The target is tRNA pseudouridine synthase A from Chloroflexota.

Target sequence: MEERTVHSTDDDSDGATGGQPWRAALLVEYEGTRYAGFQLQVEDPTIQGELEQALAKFTGQGSRVRGASRTDSGAHAKGQVVDFLTSTQHPLEKFAPAMNFHLPEDINVLEAYRVDQDFNSRRCALSRTYQYSILNRLSPSPLRRLTHLWVREPLDVARMNEAAQLLVGTHDFRLLAVGHPEDRSAVRNVMRWDVTRNGDTVVIECESNGFMKQQIRKSNGILVEIGRGKYPVEKITQALEGNPGETPLLSAHGLCLISVKYPSSTRFGPE

Starting binder: SEKVQKLIEKALEKLDGLDPDSKMGKNYIKQKEVLKKEMEALLEGVKDPMQKDWLETFIEDIDDDLKDGYFN

Every structure and outcome here comes from a structure prediction model, and none was measured.

## Mutant 1

The binder mutations are Lys47 to Gly, Asp64 to Glu and Leu66 to Phe. Lys47 has no stable contact, Asp64 forms salt bridges with target Arg122 and Arg123, and the Leu66 backbone hydrogen-bonds to target Arg184.

Introducing these mutations lowers predicted affinity. Phe66 adds packing on Arg184, but Glu64 stays ion-paired only with Arg123. The longer acid may fit the arginine pair less well, though no mutation is isolated.

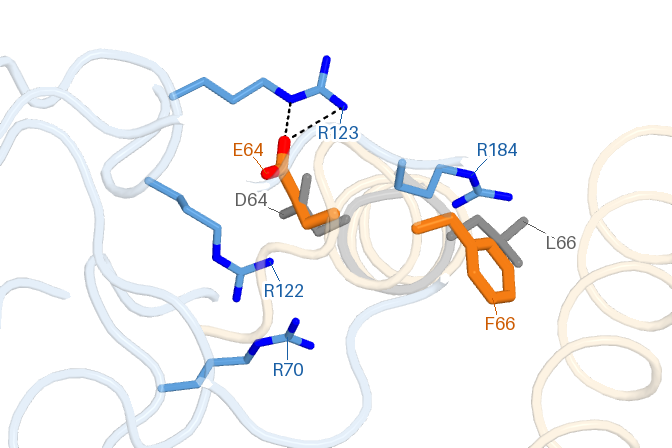
Asp64 to Glu and Leu66 to Phe near target Arg122, Arg123 and Arg184, with old side chains gray, new ones orange and target residues blue. Each close-up shows one of several predicted models, with close polar atoms joined by dashes; a bond that most other predictions lack is treated as absent in the text.

## Mutant 2

Binder Ile29 goes to Met, Glu60 to Gln and Leu66 to Ala. Ile29 grazes target Pro181 and Arg184, and Leu66 has its backbone bond to Arg184. Glu60, in helix 3, forms salt bridges with target Arg66 and Arg123 and hydrogen-bonds to Asn120.

According to the model, this combination decreases binding. Gln60 hydrogen-bonds to Arg66 and Asn120 but cannot form salt bridges, and Ala66 loses the backbone bond. Either loss could outweigh the new contacts at the binder's tail.

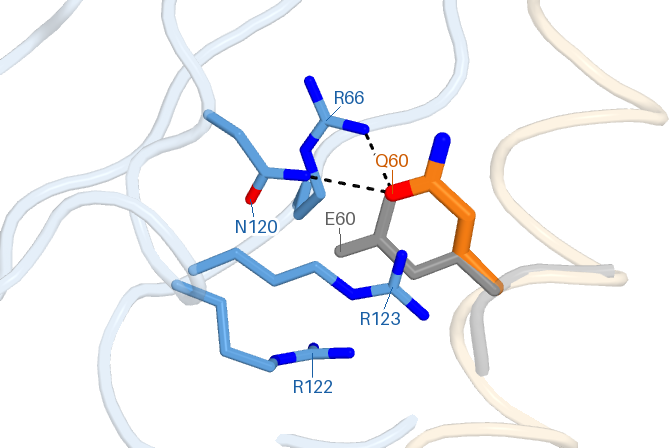
Glu60 to Gln among target Arg66, Asn120, Arg122 and Arg123.

## Mutant 3

Consider binder Ile8 to Val, away from the interface, with Glu60 to Ala, which removes the acid between target Arg66 and Arg123.

Relative to the current lead, still the starting binder, predicted affinity is lowered. Ala60 has no lasting contact, and binder Asp61 loses its bonds to target Gln39 and Arg64. Alanine is probably too short to reach the arginines, although Val8 may contribute.

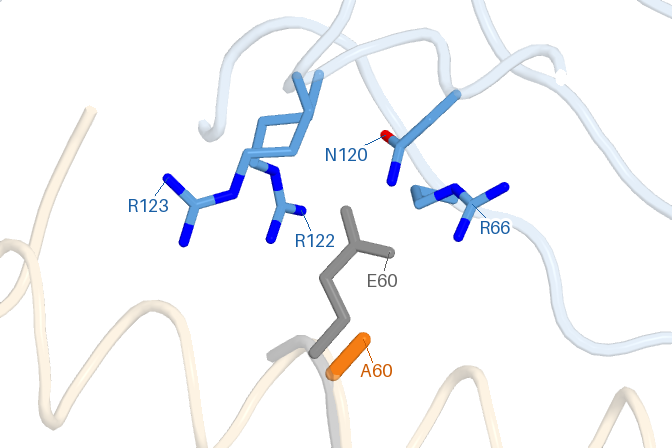
Glu60 to Ala beside target Arg66, Asn120, Arg122 and Arg123.

## Mutant 4

Ser1 to Phe changes the binder's first residue, which has no stable target contact.

Predicted binding is essentially preserved. Phe1 finds no lasting partner either, suggesting that this end matters little. The mutation is not kept.

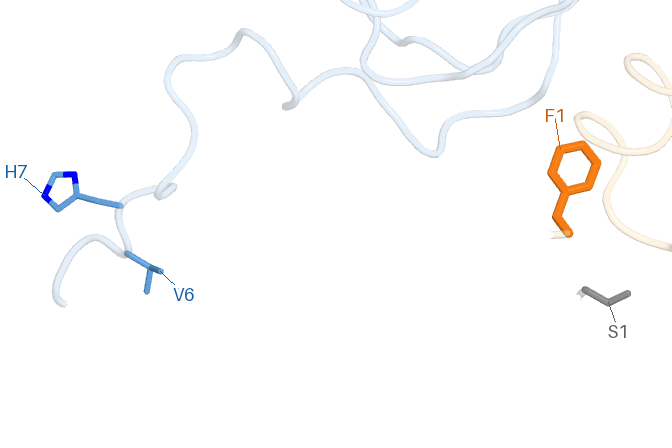
Ser1 to Phe with target Val6 and His7.

## Mutant 5

Binder Glu60 goes to Met and Lys67 to Glu. Glu60 pairs with target Arg66 and Arg123, while Lys67 only brushes target Arg184.

Against the current lead, this mutant wins on predicted affinity, and both mutations are carried forward. Met60 packs against Arg66, Arg122 and Arg123. Arginine has a hydrocarbon stem, and a long nonpolar side chain may cover these stems well enough to repay the lost salt bridges, as short Ala and polar Gln apparently do not. Glu67 still only brushes Arg184, but its charge should suit that neighbor better, so the credit cannot be divided.

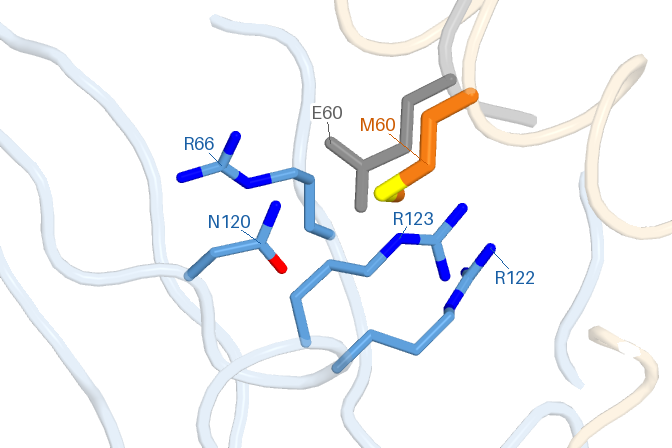
Glu60 to Met among target Arg66, Asn120, Arg122 and Arg123.

## Mutant 6

Leu43 to Pro alters the binder loop between helices 2 and 3, where the leucine makes no stable target contact.

The mutant's engagement with the target is predicted to fade. Pro43 makes none either, so contacts do not explain the result. Proline restricts the backbone and may strain this version of the loop.

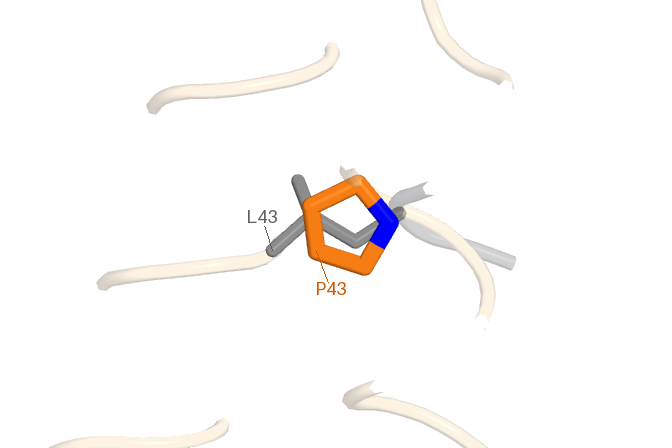
Leu43 to Pro, with no target residue close enough to draw.

## Mutant 7

Binder Leu35 goes to Met and Thr57 to Ile. Leu35, in helix 2, is off the interface, while Thr57 rests against target Arg64 and Arg66.

Introducing the pair keeps predicted affinity about level, and the current lead stays. Met35 gains no contact, and Ile57 rests on the same arginines. A similarly branched side chain seems to do the same job.

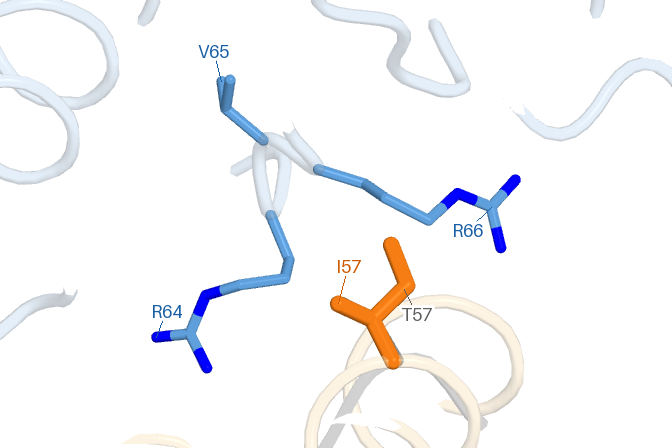
Thr57 to Ile by target Arg64, Val65 and Arg66.

## Mutant 8

The binder takes Leu35 to Met, Leu43 to Pro and Val46 to Ser. None of the old residues holds a stable target contact.

According to the model, the combination increases binding, and it becomes the current lead. Ser46, in the same loop as Pro43, lightly touches target Gly19, Pro21 and Ser87. Helix 1 gives up its packing on target Leu40 and Val42, and helix 2 takes over: binder Asn27 hydrogen-bonds to their backbone, and binder Lys30 packs on Val42.

Pro43 alone was unfavorable, and Met35 made little difference alongside Ile57. Ser46 may let the loop accommodate proline and reseat the helices, but it is not tested alone.

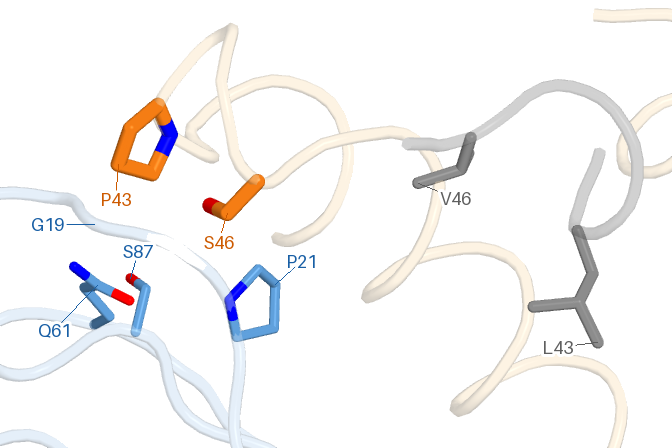
Val46 to Ser and Leu43 to Pro near target Gly19, Pro21, Gln61 and Ser87, with the old binder laid onto the new pose.

## Mutant 9

Consider Pro43 to Lys, at a binder loop position that still lacks a stable target contact.

Relative to the current lead, predicted affinity is sharply lowered. Lys43 finds no partner, the pose shifts, and binder Asn27 and Lys30 lose their hold on target Leu40 and Val42. In this remodelled loop, proline's rigidity probably helps position helix 2.

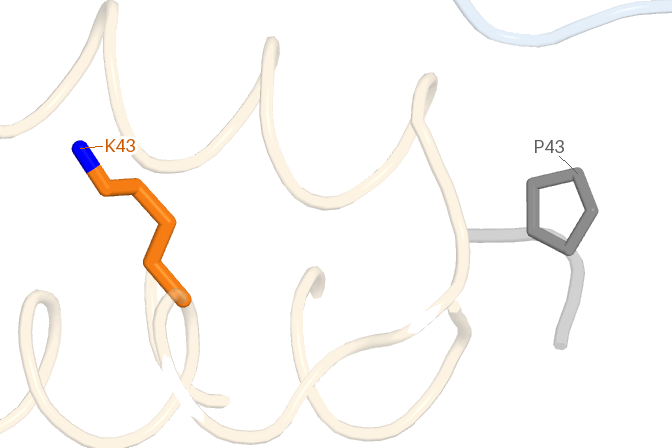
Pro43 to Lys, with the old binder laid onto the new pose and no target residue close enough to draw.

## Mutant 10

Binder Thr57 to Ile now comes alone. The threonine lies against target Arg64 and Arg66.

Predicted binding is more or less preserved, and Thr57 stays. Ile57 makes the same contacts, which suggests that neither the hydroxyl nor extra nonpolar bulk matters much here.

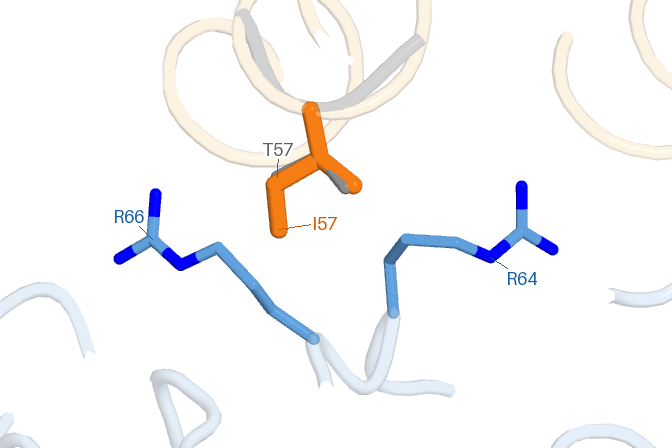
Thr57 to Ile against target Arg64 and Arg66.

## Mutant 11

Asp64 to Met replaces the binder's helix 3 acid that pairs with target Arg122 and Arg123.

Against the current lead, this mutant loses on predicted affinity. Met64 merely packs on Arg122, the pose shifts, and binder Asp61 loses its hydrogen bond to target Gln39. Unlike position 60, this site appears to need a short acid, since Glu and Met each give up the Arg122 salt bridge.

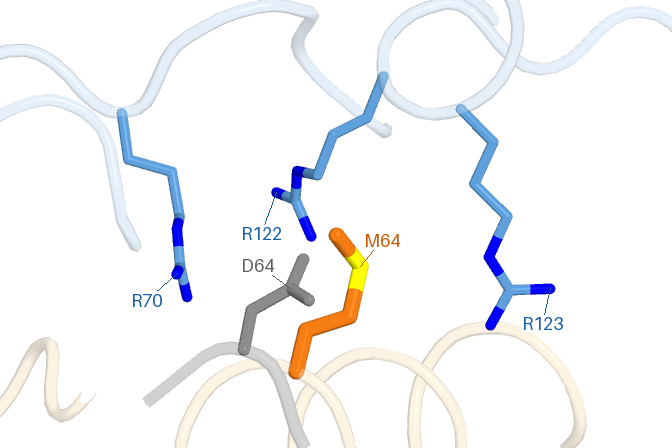
Asp64 to Met near target Arg70, Arg122 and Arg123.

## Mutant 12

Trp54 to Tyr changes a binder aromatic in helix 3 that sits against target Gly62 and Arg64.

Engagement with the target is predicted to intensify, and the mutation joins the current lead. Tyr54 keeps that packing, extends it to target Ser63 and hydrogen-bonds to the Ser63 backbone. Salt bridges also appear from binder Lys30 to target Glu43 and from binder Glu38 to target Arg64. The smaller ring, with its hydroxyl, may fit this loop more closely and let helix 2 settle in.

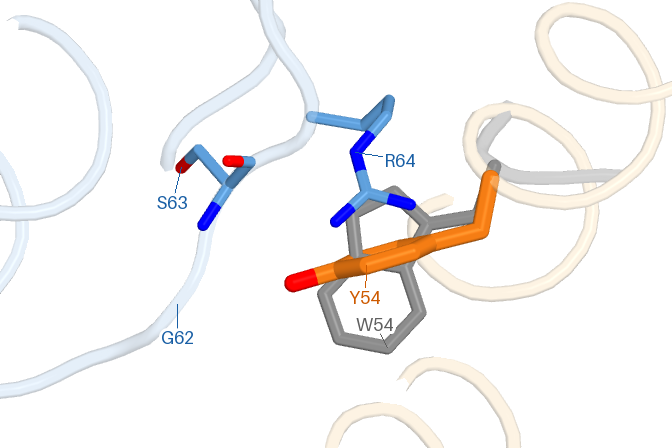
Trp54 to Tyr beside target Gly62, Ser63 and Arg64.

## Mutant 13

Binder Pro43 to Lys is tried with Tyr54 in place. The proline now just grazes target Gln61.

Introducing lysine greatly lowers predicted affinity. Lys43 has no stable contact, the pose shifts, and binder Asn27 comes away from target Leu40, Gln41 and Val42. Such a large effect from so slight a contact again points to loop shape.

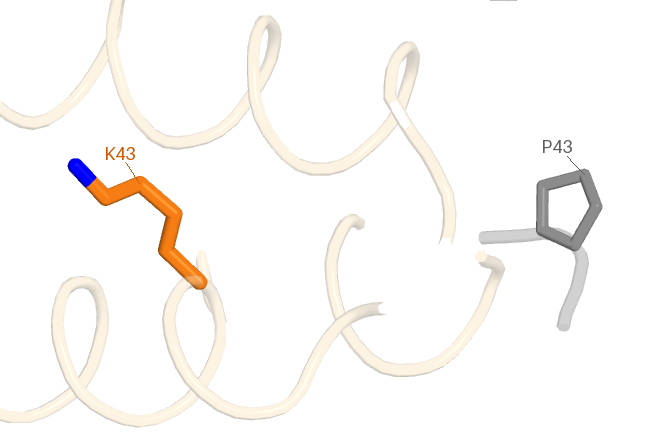
Pro43 to Lys, with the old binder overlaid on the new pose and no target residue near enough to show.

## Mutant 14

Binder Glu38 goes to Asp, Pro43 to Ala and Asn72 to Phe. Glu38 pairs with target Arg64, Pro43 grazes Gln61, and the terminal Asn72 lightly touches a patch including target Ser69, Arg70, Phe211 and Met212.

According to the model, these mutations decrease binding by a wide margin. Phe72 packs on Arg70, Phe211 and Met212, but the shorter Asp38 loses its salt bridge, and Ala43 has no contact. Binder Asn27 detaches as it did with Lys43, making the missing proline the likeliest cause, though it is not isolated here.

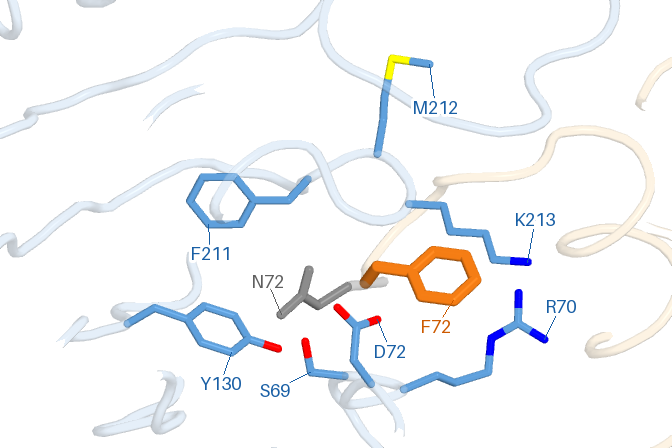
Asn72 to Phe near target Ser69, Arg70, Tyr130, Phe211 and Met212.

## Mutant 15

Consider binder Glu38 to Lys, Pro49 to Ala and Glu67 to Asp. Glu38 pairs with target Arg64, Pro49 packs on target Pro21, and Glu67 lies against target Arg184.

Relative to the current lead, predicted affinity is neither clearly raised nor lowered, and the mutations are not kept. Lys38 switches to target Glu52, and Ala49 makes only faint contact. Asp67 gains a salt bridge with Arg184 and a backbone hydrogen bond to target His180, while binder Tyr54 loses its bond to target Ser63. Gains and losses may cancel.

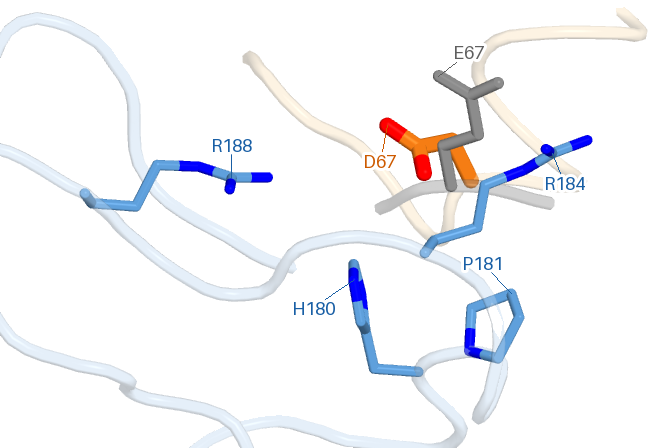
Glu67 to Asp near target His180, Pro181, Arg184 and Arg188.

## What the target wants

The best design is mutant 12, which carries Leu35 to Met, Leu43 to Pro, Val46 to Ser, Trp54 to Tyr, Glu60 to Met and Lys67 to Glu. It is predicted to bind far better than the start, with a confidently modelled interface.

Final binder: SEKVQKLIEKALEKLDGLDPDSKMGKNYIKQKEVMKKEMEALPEGSKDPMQKDYLETFIMDIDDDLEDGYFN

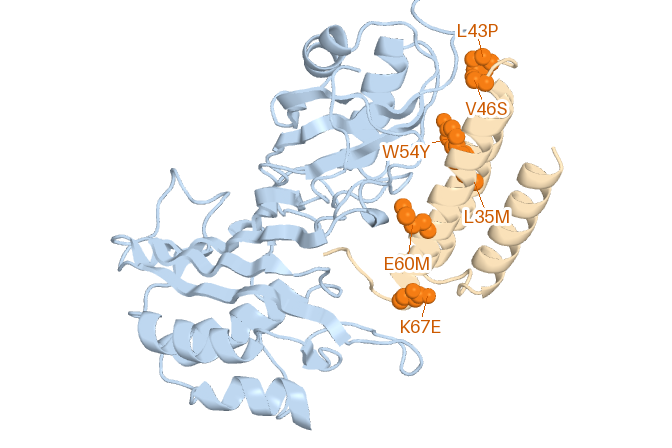
The final complex, with the target pale blue, the binder pale orange and side chains that differ from the start as orange spheres.

The predictions favor an acidic helix 3 laid across the target's arginines. Binder Asp53 pairs with Arg23, Asp61 with Arg70 and Arg122, Asp64 with Arg122 and Arg123, and Asp65 with Arg70, though only Asp64 is tested. Between the acids they favor packing: a long nonpolar side chain at 60, Thr or Ile at 57, and Tyr at 54, where it can also bond to the target backbone. Binder Met50 covers target Leu85 and Thr86, and the tail makes backbone bonds to target Arg188 and Phe211.

Helix 2 supplies another anchor, with binder Asn27, Lys30 and Gln31 gripping the target loop from Leu40 to Glu43. That grip appears to depend on binder Pro43, which is favored only in the company of Ser46 and Met35. The predictions argue against removing that proline once the loop is remodelled, against lengthening or neutralizing Asp64, and, less firmly, against Ala or Gln at 60.